# Antibody mutations against a bacterial DsrE/DsrF-like protein

Target, a bacterial DsrE/DsrF-like family protein: MTDPITFTRHATILSSNIMQDTAILFTNEGLGQADRALRLKLAENFLLTLVENDTPPKSILFYGDGVKLCIVGSNCIDALLLLQEAGVPLILCRTCLEYYGLIDRVVVGQIGNMLQITEAMKSAGKVITV

Starting antibody Fv, numbered sequentially along each chain: VH: QVQLVQSGAEVKKPGASVKVSCKASGYNIDNNVIHWVRQAPGQGLEYMGWIFSKLGFTNYAQKFQGRVTMTRDTSISTVYMEVRRLRSDDTAVYYCATSVHYTDVWGQGTLVTVSS VL: DIVMTQSPSSLSASVGDRVTITCRASQNIGNNLHWYQHEPGKAPKLLIYAASKLAGGVTSRFSGSGSGTDFTLTISTLQPEDFATYYCLQTRGFRRTFGGGTKVDIK

The predicted pose of the binder on its target:
Amino acid sequence: MTDPITFTRHATILSSNIMQDTAILFTNEGLGQADRALRLKLAENFLLTLVENDTPPKSILFYGDGVKLCIVGSNCIDALLLLQEAGVPLILCRTCLEYYGLIDRVVVGQIGNMLQITEAMKSAGKVITV
Amino acid sequence: QVQLVQSGAEVKKPGASVKVSCKASGYNIDNNVIHWVRQAPGQGLEYMGWIFSKLGFTNYAQKFQGRVTMTRDTSISTVYMEVRRLRSDDTAVYYCATSVHYTDVWGQGTLVTVSS
Amino acid sequence: DIVMTQSPSSLSASVGDRVTITCRASQNIGNNLHWYQHEPGKAPKLLIYAASKLAGGVTSRFSGSGSGTDFTLTISTLQPEDFATYYCLQTRGFRRTFGGGTKVDIK
Repeated sequence: MTDPITFTRHATILSSNIMQDTAILFTNEGLGQADRALRLKLAENFLLTLVENDTPPKSILFYGDGVKLCIVGSNCIDALLLLQEAGVPLILCRTCLEYYGLIDRVVVGQIGNMLQITEAMKSAGKVITV
Repeated sequence: QVQLVQSGAEVKKPGASVKVSCKASGYNIDNNVIHWVRQAPGQGLEYMGWIFSKLGFTNYAQKFQGRVTMTRDTSISTVYMEVRRLRSDDTAVYYCATSVHYTDVWGQGTLVTVSS
Repeated sequence: DIVMTQSPSSLSASVGDRVTITCRASQNIGNNLHWYQHEPGKAPKLLIYAASKLAGGVTSRFSGSGSGTDFTLTISTLQPEDFATYYCLQTRGFRRTFGGGTKVDIK
């Protein structure tokens, strides 16, 4: 009888299922409200934590300034690439990219529309705006 | 065009280690994840793990934790996969692979034979 | 790790037959399911990615369907070059898992 192993697997499964049903929404260039350098450092750290803890979310959604995390030069590209490789949909708002003139500078994720982003929010069990 | 070229076949004794190389040409290996997969004789494909060269991040399938190490030399666009404390059931063809624009690229395979 | 149950483990078929192979995942993997063809002496070849999308240079005789936990590979009209072993691969998360394989033999 392997109670410690059974408990560990059960806890891991529950934790994985919760994050696997969570959509992460970036509305800002960075994490939270702070100086730009700090917001960007926190965004990178947050995304790398999802990789290192093996807890990929259901999806990551970007609109407003959040789309800027997915363009050339962003400090988040490496982390986002790894999450994309793990099957996490990264959906960027086309309207936002067009407004900022950034369509041709996207290097990770897929360019979608507000319908796709709304459906991703509806289908998730939880949406967390970071 | 993207190509992955692996080192040649090896014959090893139980208890030894083997280090297989995978060299990329036609793209920047730093921006891609390289996966390792093996197939023992008469068996299915078995996933081993991956390396992301730019950050040196690795992730290994549970079966291989503690016995496999993946490393890189970005100056020559090469990743390495090492299996330690070899056993006869480690005899297999080892492949490296990556994905570029929804297209898989696989190395040619490296036969590692472990026998007394 | 996510367990992939592939069936059947083998089948016999004739040229011209329609062949159907299934994979079931132990948990929801969305569309993170890919199909490979593997011939002895060659590297595996990607046929279908993201459950249903045809890989570059692959004949439309191959098609994929499903999402979530249940997935199907279909070969509409089997050709002599299609006698091989087929594998599904799940890529949800940082550890990938192959199905056990389906060997398609000449009847």

Every structure and binding effect described here is inferred by computation, and none is measured.

## CDR-H2 and CDR-L3

Trial 1 combines heavy-chain Phe57Met with light-chain Gly93Ser, and the modelled interaction gets weaker than in the starting design. In CDR-H2, Phe57 rests against target Leu48, while the flexible methionine also reaches Val51 and Glu52. In CDR-L3, Gly93 makes a backbone-to-backbone hydrogen bond with target Ala86, whereas serine bonds to target Asp54. Light-chain Arg95 also loses its salt bridge to Asp54. The new contacts may not repay these losses, and the starting design remains the current lead.

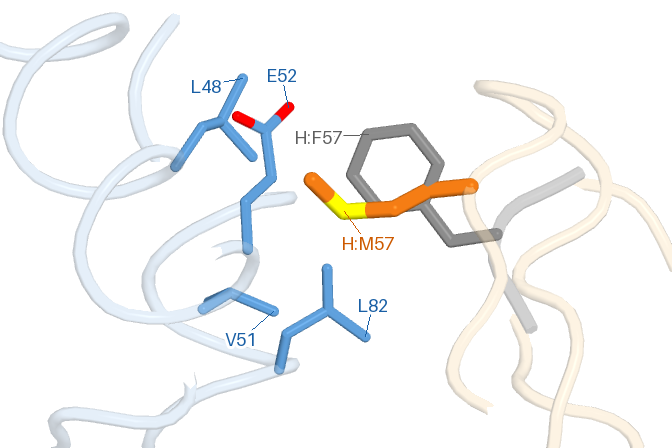
Heavy-chain Phe57Met, with the old side chain in gray, the new one in orange, and target Leu48, Val51, Glu52 and Leu82 in blue. Throughout, dashed lines are the polar contacts of just the one model drawn; a bond that most other predictions lack is treated as absent in the text.

Trial 2 makes light-chain Gly93Leu and Phe94His, a pair predicted to be strongly deleterious. In the current lead, Phe94 lies against target Val51, Asp54, Pro56 and Ala86, a largely nonpolar patch well suited to a phenyl ring. Histidine is smaller and more polar, and leucine adds bulk where the backbones meet. Either could be disruptive, but the variant cannot be placed reliably on the target.

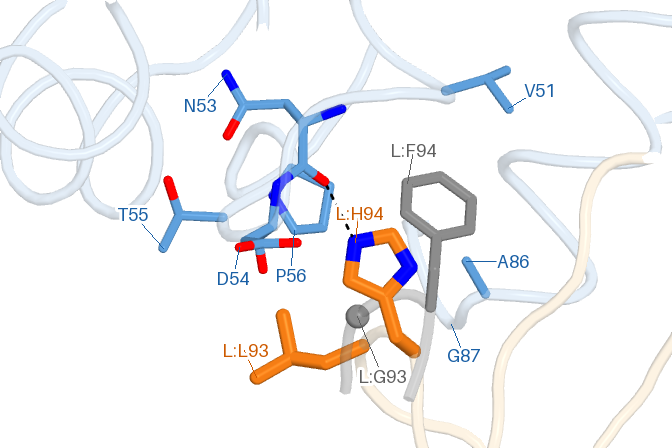
Light-chain Gly93Leu and Phe94His near target Val51, Asp54, Pro56 and Ala86.

With heavy-chain Phe57His and light-chain Thr91Ala, trial 3 is less likely to bind, by the model. His57 only grazes target Leu48, Glu52 and Leu82, giving up the closer contact that phenylalanine has with Leu48. A polar ring may be a poor partner for these leucines. Ala91, like the CDR-L3 threonine it replaces, just brushes target Ala86 and Gly87, and it no longer reaches Glu85.

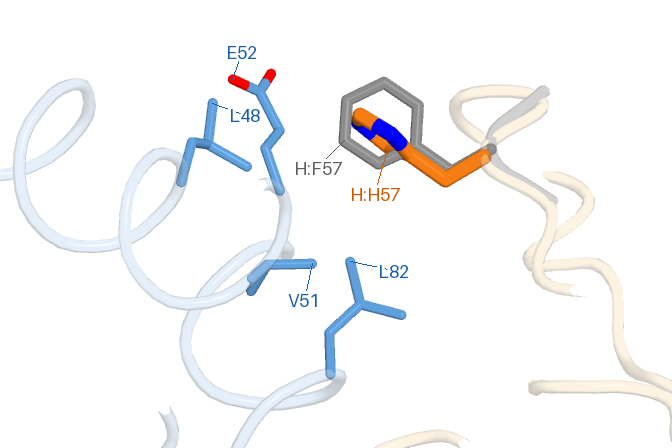
Heavy-chain Phe57His beside target Leu48, Val51, Glu52 and Leu82.

## CDR-H1

Trial 4 introduces heavy-chain Asp30Glu and Asn31Gly, and the modelled interaction gets stronger. Neither acid at position 30 keeps a lasting contact with the target, and position 31 only skims target Leu81 before and after. The contacts do not explain the gain, although glycine could let the loop settle differently. Both mutations are carried forward in the current lead.

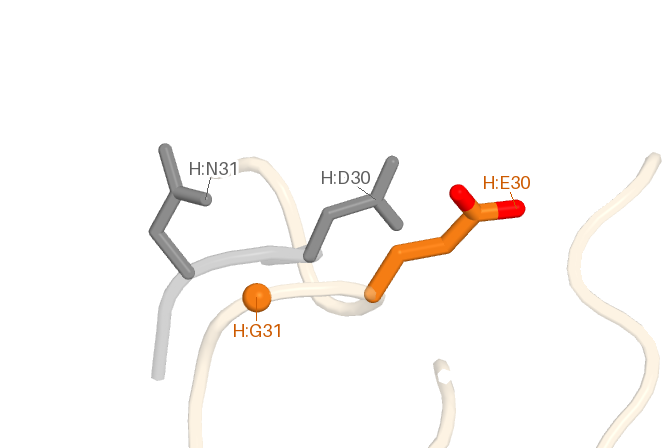
Heavy-chain Asp30Glu and Asn31Gly, with no target residue near enough to be drawn.

## The light-chain loops

Light-chain Arg92Thr and Arg95Lys, in trial 5, are together predicted to be deleterious. Arg92 in the current lead hydrogen-bonds to the backbone of target Pro57 and Ala86, while the short threonine makes only a faint contact with Ala86. Lys95 preserves the salt bridge with target Asp54. The likelier cost is therefore at position 92, where arginine's long reach suits backbone carbonyls.

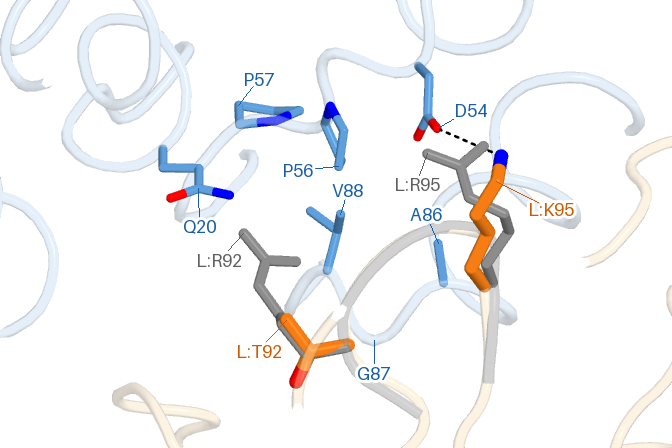
Light-chain Arg92Thr and Arg95Lys with target Asp54, Pro57 and Ala86.

In trial 6, light-chain Gly93Lys and Phe94Thr make binding much less likely, by the model. No dependable bound arrangement emerges. Threonine is probably too small to cover the patch around target Val51 and Pro56, and lysine puts a long, charged side chain where Gly93 approaches target Ala86.

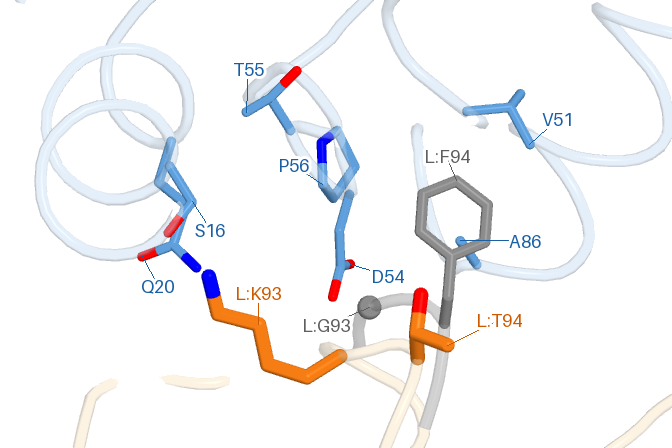
Light-chain Gly93Lys and Phe94Thr, laid onto the earlier design's pose, near target Val51, Asp54, Pro56 and Ala86.

Trial 7 pairs light-chain Thr91Ile with Gly93Ser, and the modelled interaction gets much weaker. Isoleucine keeps threonine's marginal contacts with target Glu85, Ala86 and Gly87. Ser93 gives up the backbone bond to Ala86 and merely brushes target Asp54. Light-chain Arg92 gains a bond to the backbone of target Pro56, but Arg95 loses its salt bridge, as in trial 1. The repetition suggests that a side chain at position 93 disturbs how the loop meets the target.

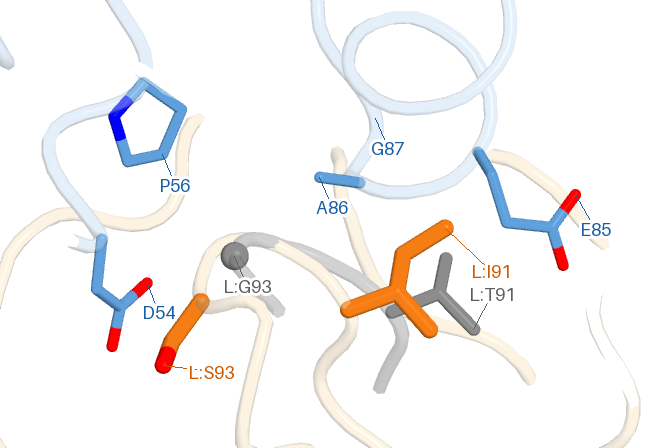
Light-chain Thr91Ile and Gly93Ser near target Asp54, Glu85, Ala86 and Gly87.

Trial 8, light-chain Asn32Gly with Thr91Ala, lowers the modelled likelihood of binding. Asn32 in CDR-L1 lightly touches target Gly87, a contact that glycine loses. Ala91 keeps much the same slight contacts as threonine, and light-chain Phe94 gains one with target Leu82. These small changes do not readily account for the decline.

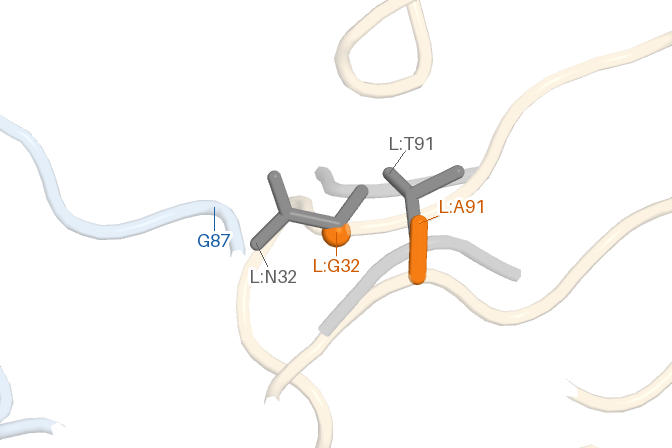
Light-chain Asn32Gly and Thr91Ala near target Gly87.

For light-chain Asn32His and Phe94Ile, in trial 9, the predicted effect is strongly deleterious. The variant's position on the target is uncertain. Histidine brings a ring to the spot where Asn32 skirts target Gly87. Isoleucine keeps position 94 hydrophobic but is branched where phenylalanine is broad and flat, so the patch around target Val51 and Pro56 may need shape as well as nonpolar character.

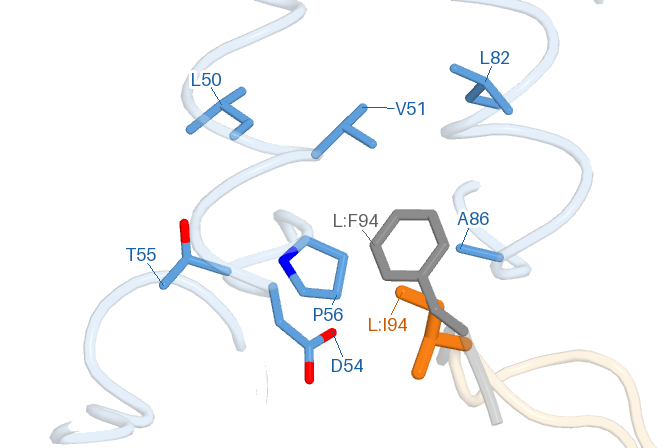
Light-chain Phe94Ile among target Val51, Asp54, Pro56 and Ala86.

Trial 10 combines light-chain Arg92Met with Phe94Ile, and the design is far less likely to bind, by the model. Again there is no trustworthy complex to inspect. Methionine is long but cannot donate arginine's hydrogen bonds to target Pro57 and Ala86. Every replacement of Phe94 so far accompanies a large predicted loss, which points to the ring's importance, though each comes with a second mutation.

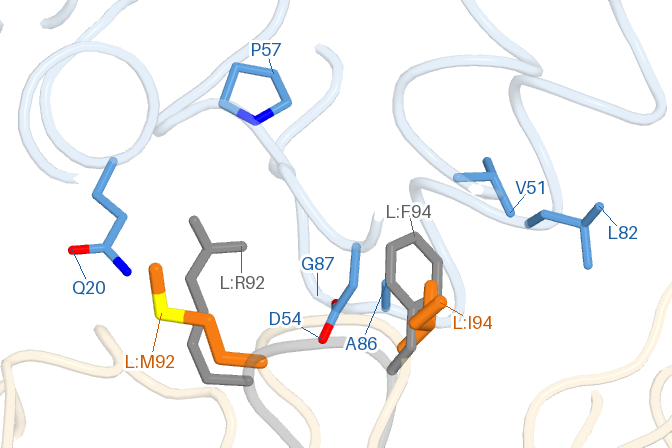
Light-chain Arg92Met and Phe94Ile near target Val51, Asp54, Pro57 and Ala86.

## CDR-H2 and the surrounding loops

Heavy-chain Leu55Glu and light-chain Arg92Met make up trial 11, where the modelled interaction gets much weaker. Leu55 sits at the fringe of target Leu48 and Asp78, so a glutamate there could be repelled by the aspartate. Methionine again removes the hydrogen-bond donors at position 92. Both explanations are tentative because the model cannot settle on a binding geometry.

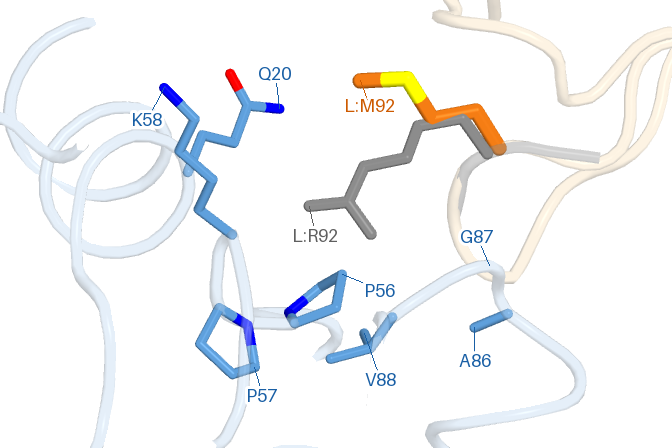
Light-chain Arg92Met near target Pro56, Pro57, Ala86 and Gly87.

Trial 12 makes heavy-chain Phe57Leu and Tyr102Asn, a pair predicted to be beneficial. In the current lead, Phe57 contacts target Leu48, Val51, Glu52 and Leu82, while leucine rests only against Glu52. Position 102, in CDR-H3, stays clear of the target with either residue. The contacts offer no clear reason for the gain, but they do suggest that broad coverage by position 57 is dispensable. Both mutations join the current lead.

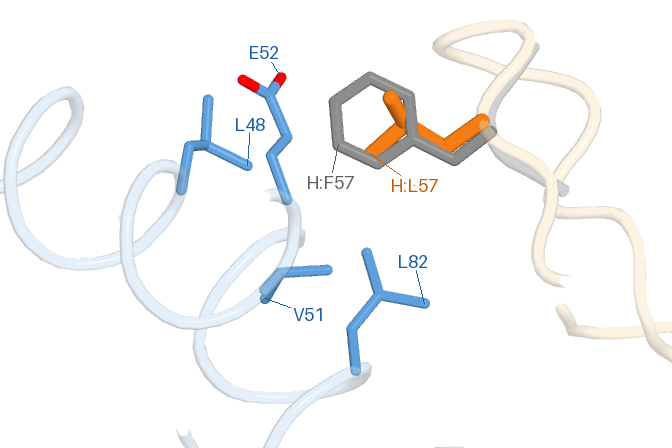
Heavy-chain Phe57Leu beside target Leu48, Val51, Glu52 and Leu82.

With heavy-chain Phe52Tyr and light-chain Gly30Asp, trial 13 is more likely to bind, by the model. Phe52 lies against target Asp78, Leu81 and Leu82. Tyrosine stays against Asp78 and Leu82 and adds a hydrogen bond to Asp78, a natural pairing of hydroxyl and carboxylate. Position 30 in CDR-L1 makes no consistent contact either way, while light-chain Arg92 takes over from Asn32 against target Gly87. The new hydrogen bond is a plausible source of the gain, though it is not tested alone. This variant becomes the current lead.

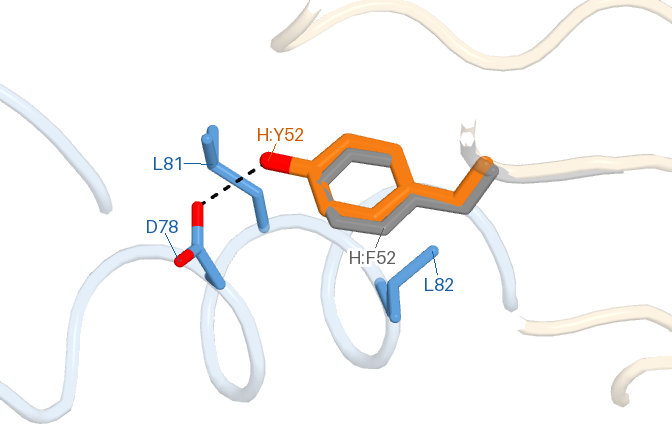
Heavy-chain Phe52Tyr with target Asp78, Leu81 and Leu82.

## Contacts across both chains

Trial 14 brings heavy-chain Gly31Arg together with light-chain Arg92Thr, and the modelled interaction gets weaker. Where Gly31 only skims target Leu81, arginine forms a salt bridge with target Asp78, and heavy-chain His35 gains a hydrogen bond to target Glu85. However, Thr92 loses arginine's bond to the Pro57 backbone and its contact with Gly87, and heavy-chain Leu57 leaves target Glu52. As in trial 5, shortening position 92 may be costly, here despite a new charge pair elsewhere.

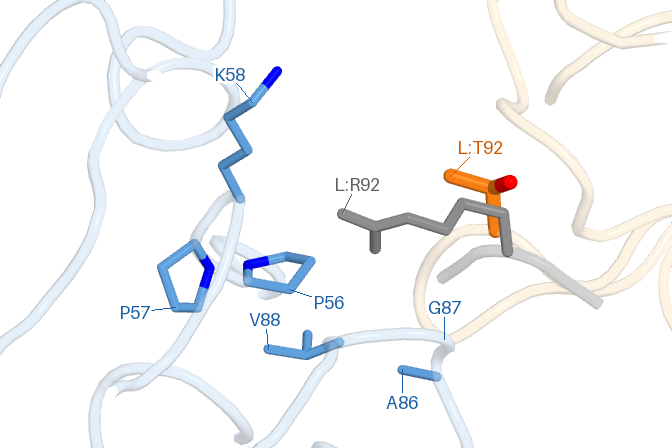
Light-chain Arg92Thr near target Pro57, Ala86 and Gly87.

In trial 15, light-chain Gly93Ser and Arg95Lys are predicted to be deleterious. Serine exchanges the backbone bond with target Ala86 for a hydrogen bond to Asp54, and Lys95 makes only slight contact with Asp54 in place of a salt bridge. New polar contacts appear, including light-chain Asp30 with target Lys58 and light-chain Gln27 with target Gln20, but apparently do not compensate. Because lysine holds the bridge in trial 5, and every Ser93 variant loses it, serine is the likelier cause of its loss.

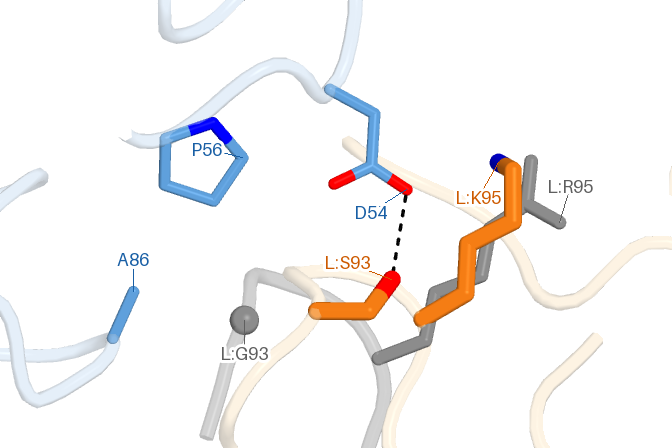
Light-chain Gly93Ser and Arg95Lys with target Asp54, Pro56 and Ala86.

Trial 16 changes CDR-H2 with heavy-chain Leu55Gly and Asn59Ile, leaving the design less likely to bind, by the model. Leu55 now rests against target Asp78, which glycine has no side chain to reach. Position 59 swaps a glancing contact with target Asp54 for one with Val51. Light-chain Phe94 and Arg95 gain contacts with Asp54, but heavy-chain Val33 loses its contact with target Glu85. Looser heavy-chain packing may explain the result.

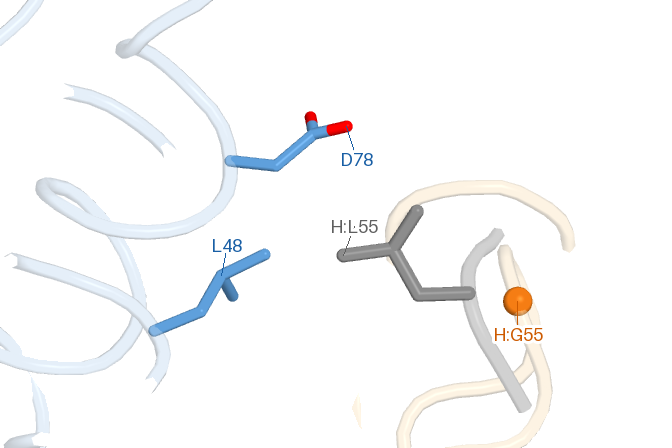
Heavy-chain Leu55Gly near target Leu48 and Asp78.

Heavy-chain Gly31Phe and Asn59Asp, in trial 17, give a weaker modelled interaction. Phenylalanine gets no more from target Leu81 than glycine does. Asp59 trades asparagine's slight contact with target Asp54 for a salt bridge with target Arg9, and the antibody shifts on the target. Heavy-chain Leu57 moves from target Glu52 to Phe7, and new hydrogen bonds form to Glu85, but light-chain Arg95 loses its bridge to Asp54 and Arg92 leaves Gly87. The new charge pair may come at the expense of established contacts.

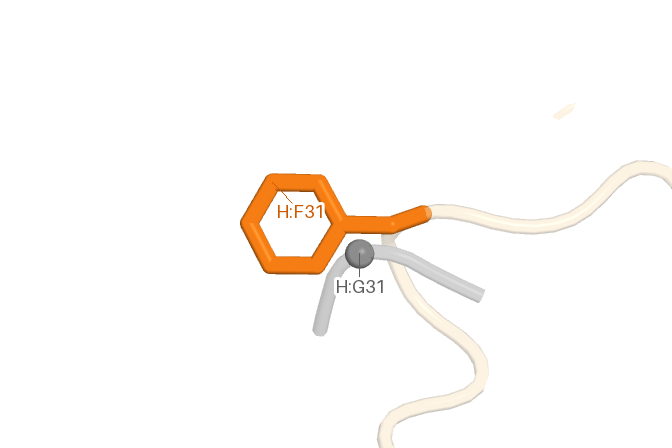
Heavy-chain Gly31Phe, with no target residue close enough to appear.

## The interface as a whole

The best design overall comes from trial 13. It carries heavy-chain Asp30Glu, Asn31Gly, Phe52Tyr, Phe57Leu and Tyr102Asn, plus light-chain Gly30Asp. Its modelled interaction is much stronger than that of the starting design, and its interface is predicted with confidence.

Final sequence: VH: QVQLVQSGAEVKKPGASVKVSCKASGYNIEGNVIHWVRQAPGQGLEYMGWIYSKLGLTNYAQKFQGRVTMTRDTSISTVYMEVRRLRSDDTAVYYCATSVHNTDVWGQGTLVTVSS VL: DIVMTQSPSSLSASVGDRVTITCRASQNIDNNLHWYQHEPGKAPKLLIYAASKLAGGVTSRFSGSGSGTDFTLTISTLQPEDFATYYCLQTRGFRRTFGGGTKVDIK

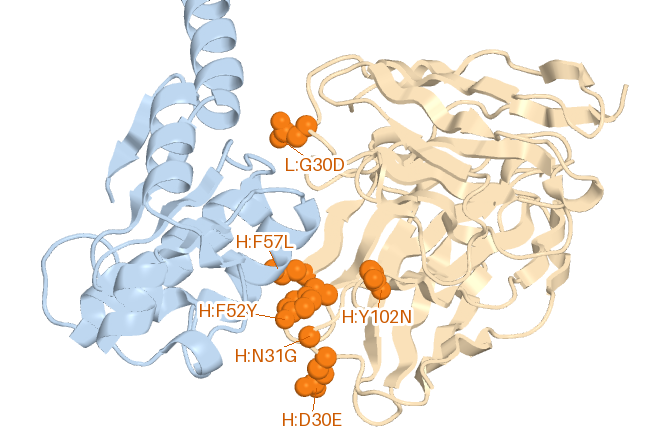
The final complex, with the target in pale blue, the antibody in pale orange, and side chains that differ from the start as orange spheres.

The predictions favor keeping light-chain CDR-L3 intact. Phe94 supplies a flat, nonpolar ring against target Val51, Asp54, Pro56, Leu83 and Ala86. Gly93 leaves room for a backbone bond to Ala86, and Arg92 offers a long hydrogen-bond donor to the Pro57 backbone. Positive charges at Arg95 and Arg96 pair with target Asp54 and Glu85.

On the heavy chain, they favor Tyr52 as a ring that can also hydrogen-bond to target Asp78, with Lys54 providing a salt bridge and Leu55 nonpolar contact at the same residue. Trp50 covers target Leu82, Val33 meets Glu85, and leucine suffices at position 57. Glycine at position 31 belongs to the favored design, although its contacts do not show why.

Since all the mutations come in pairs, warnings about single positions remain inferences. The predictions argue against adding a side chain at light-chain 93, replacing light-chain Phe94 or Arg92, and putting an acid or glycine at heavy-chain 55. They also give little reason to pursue a new salt bridge if the CDR-L3 contacts are lost along the way.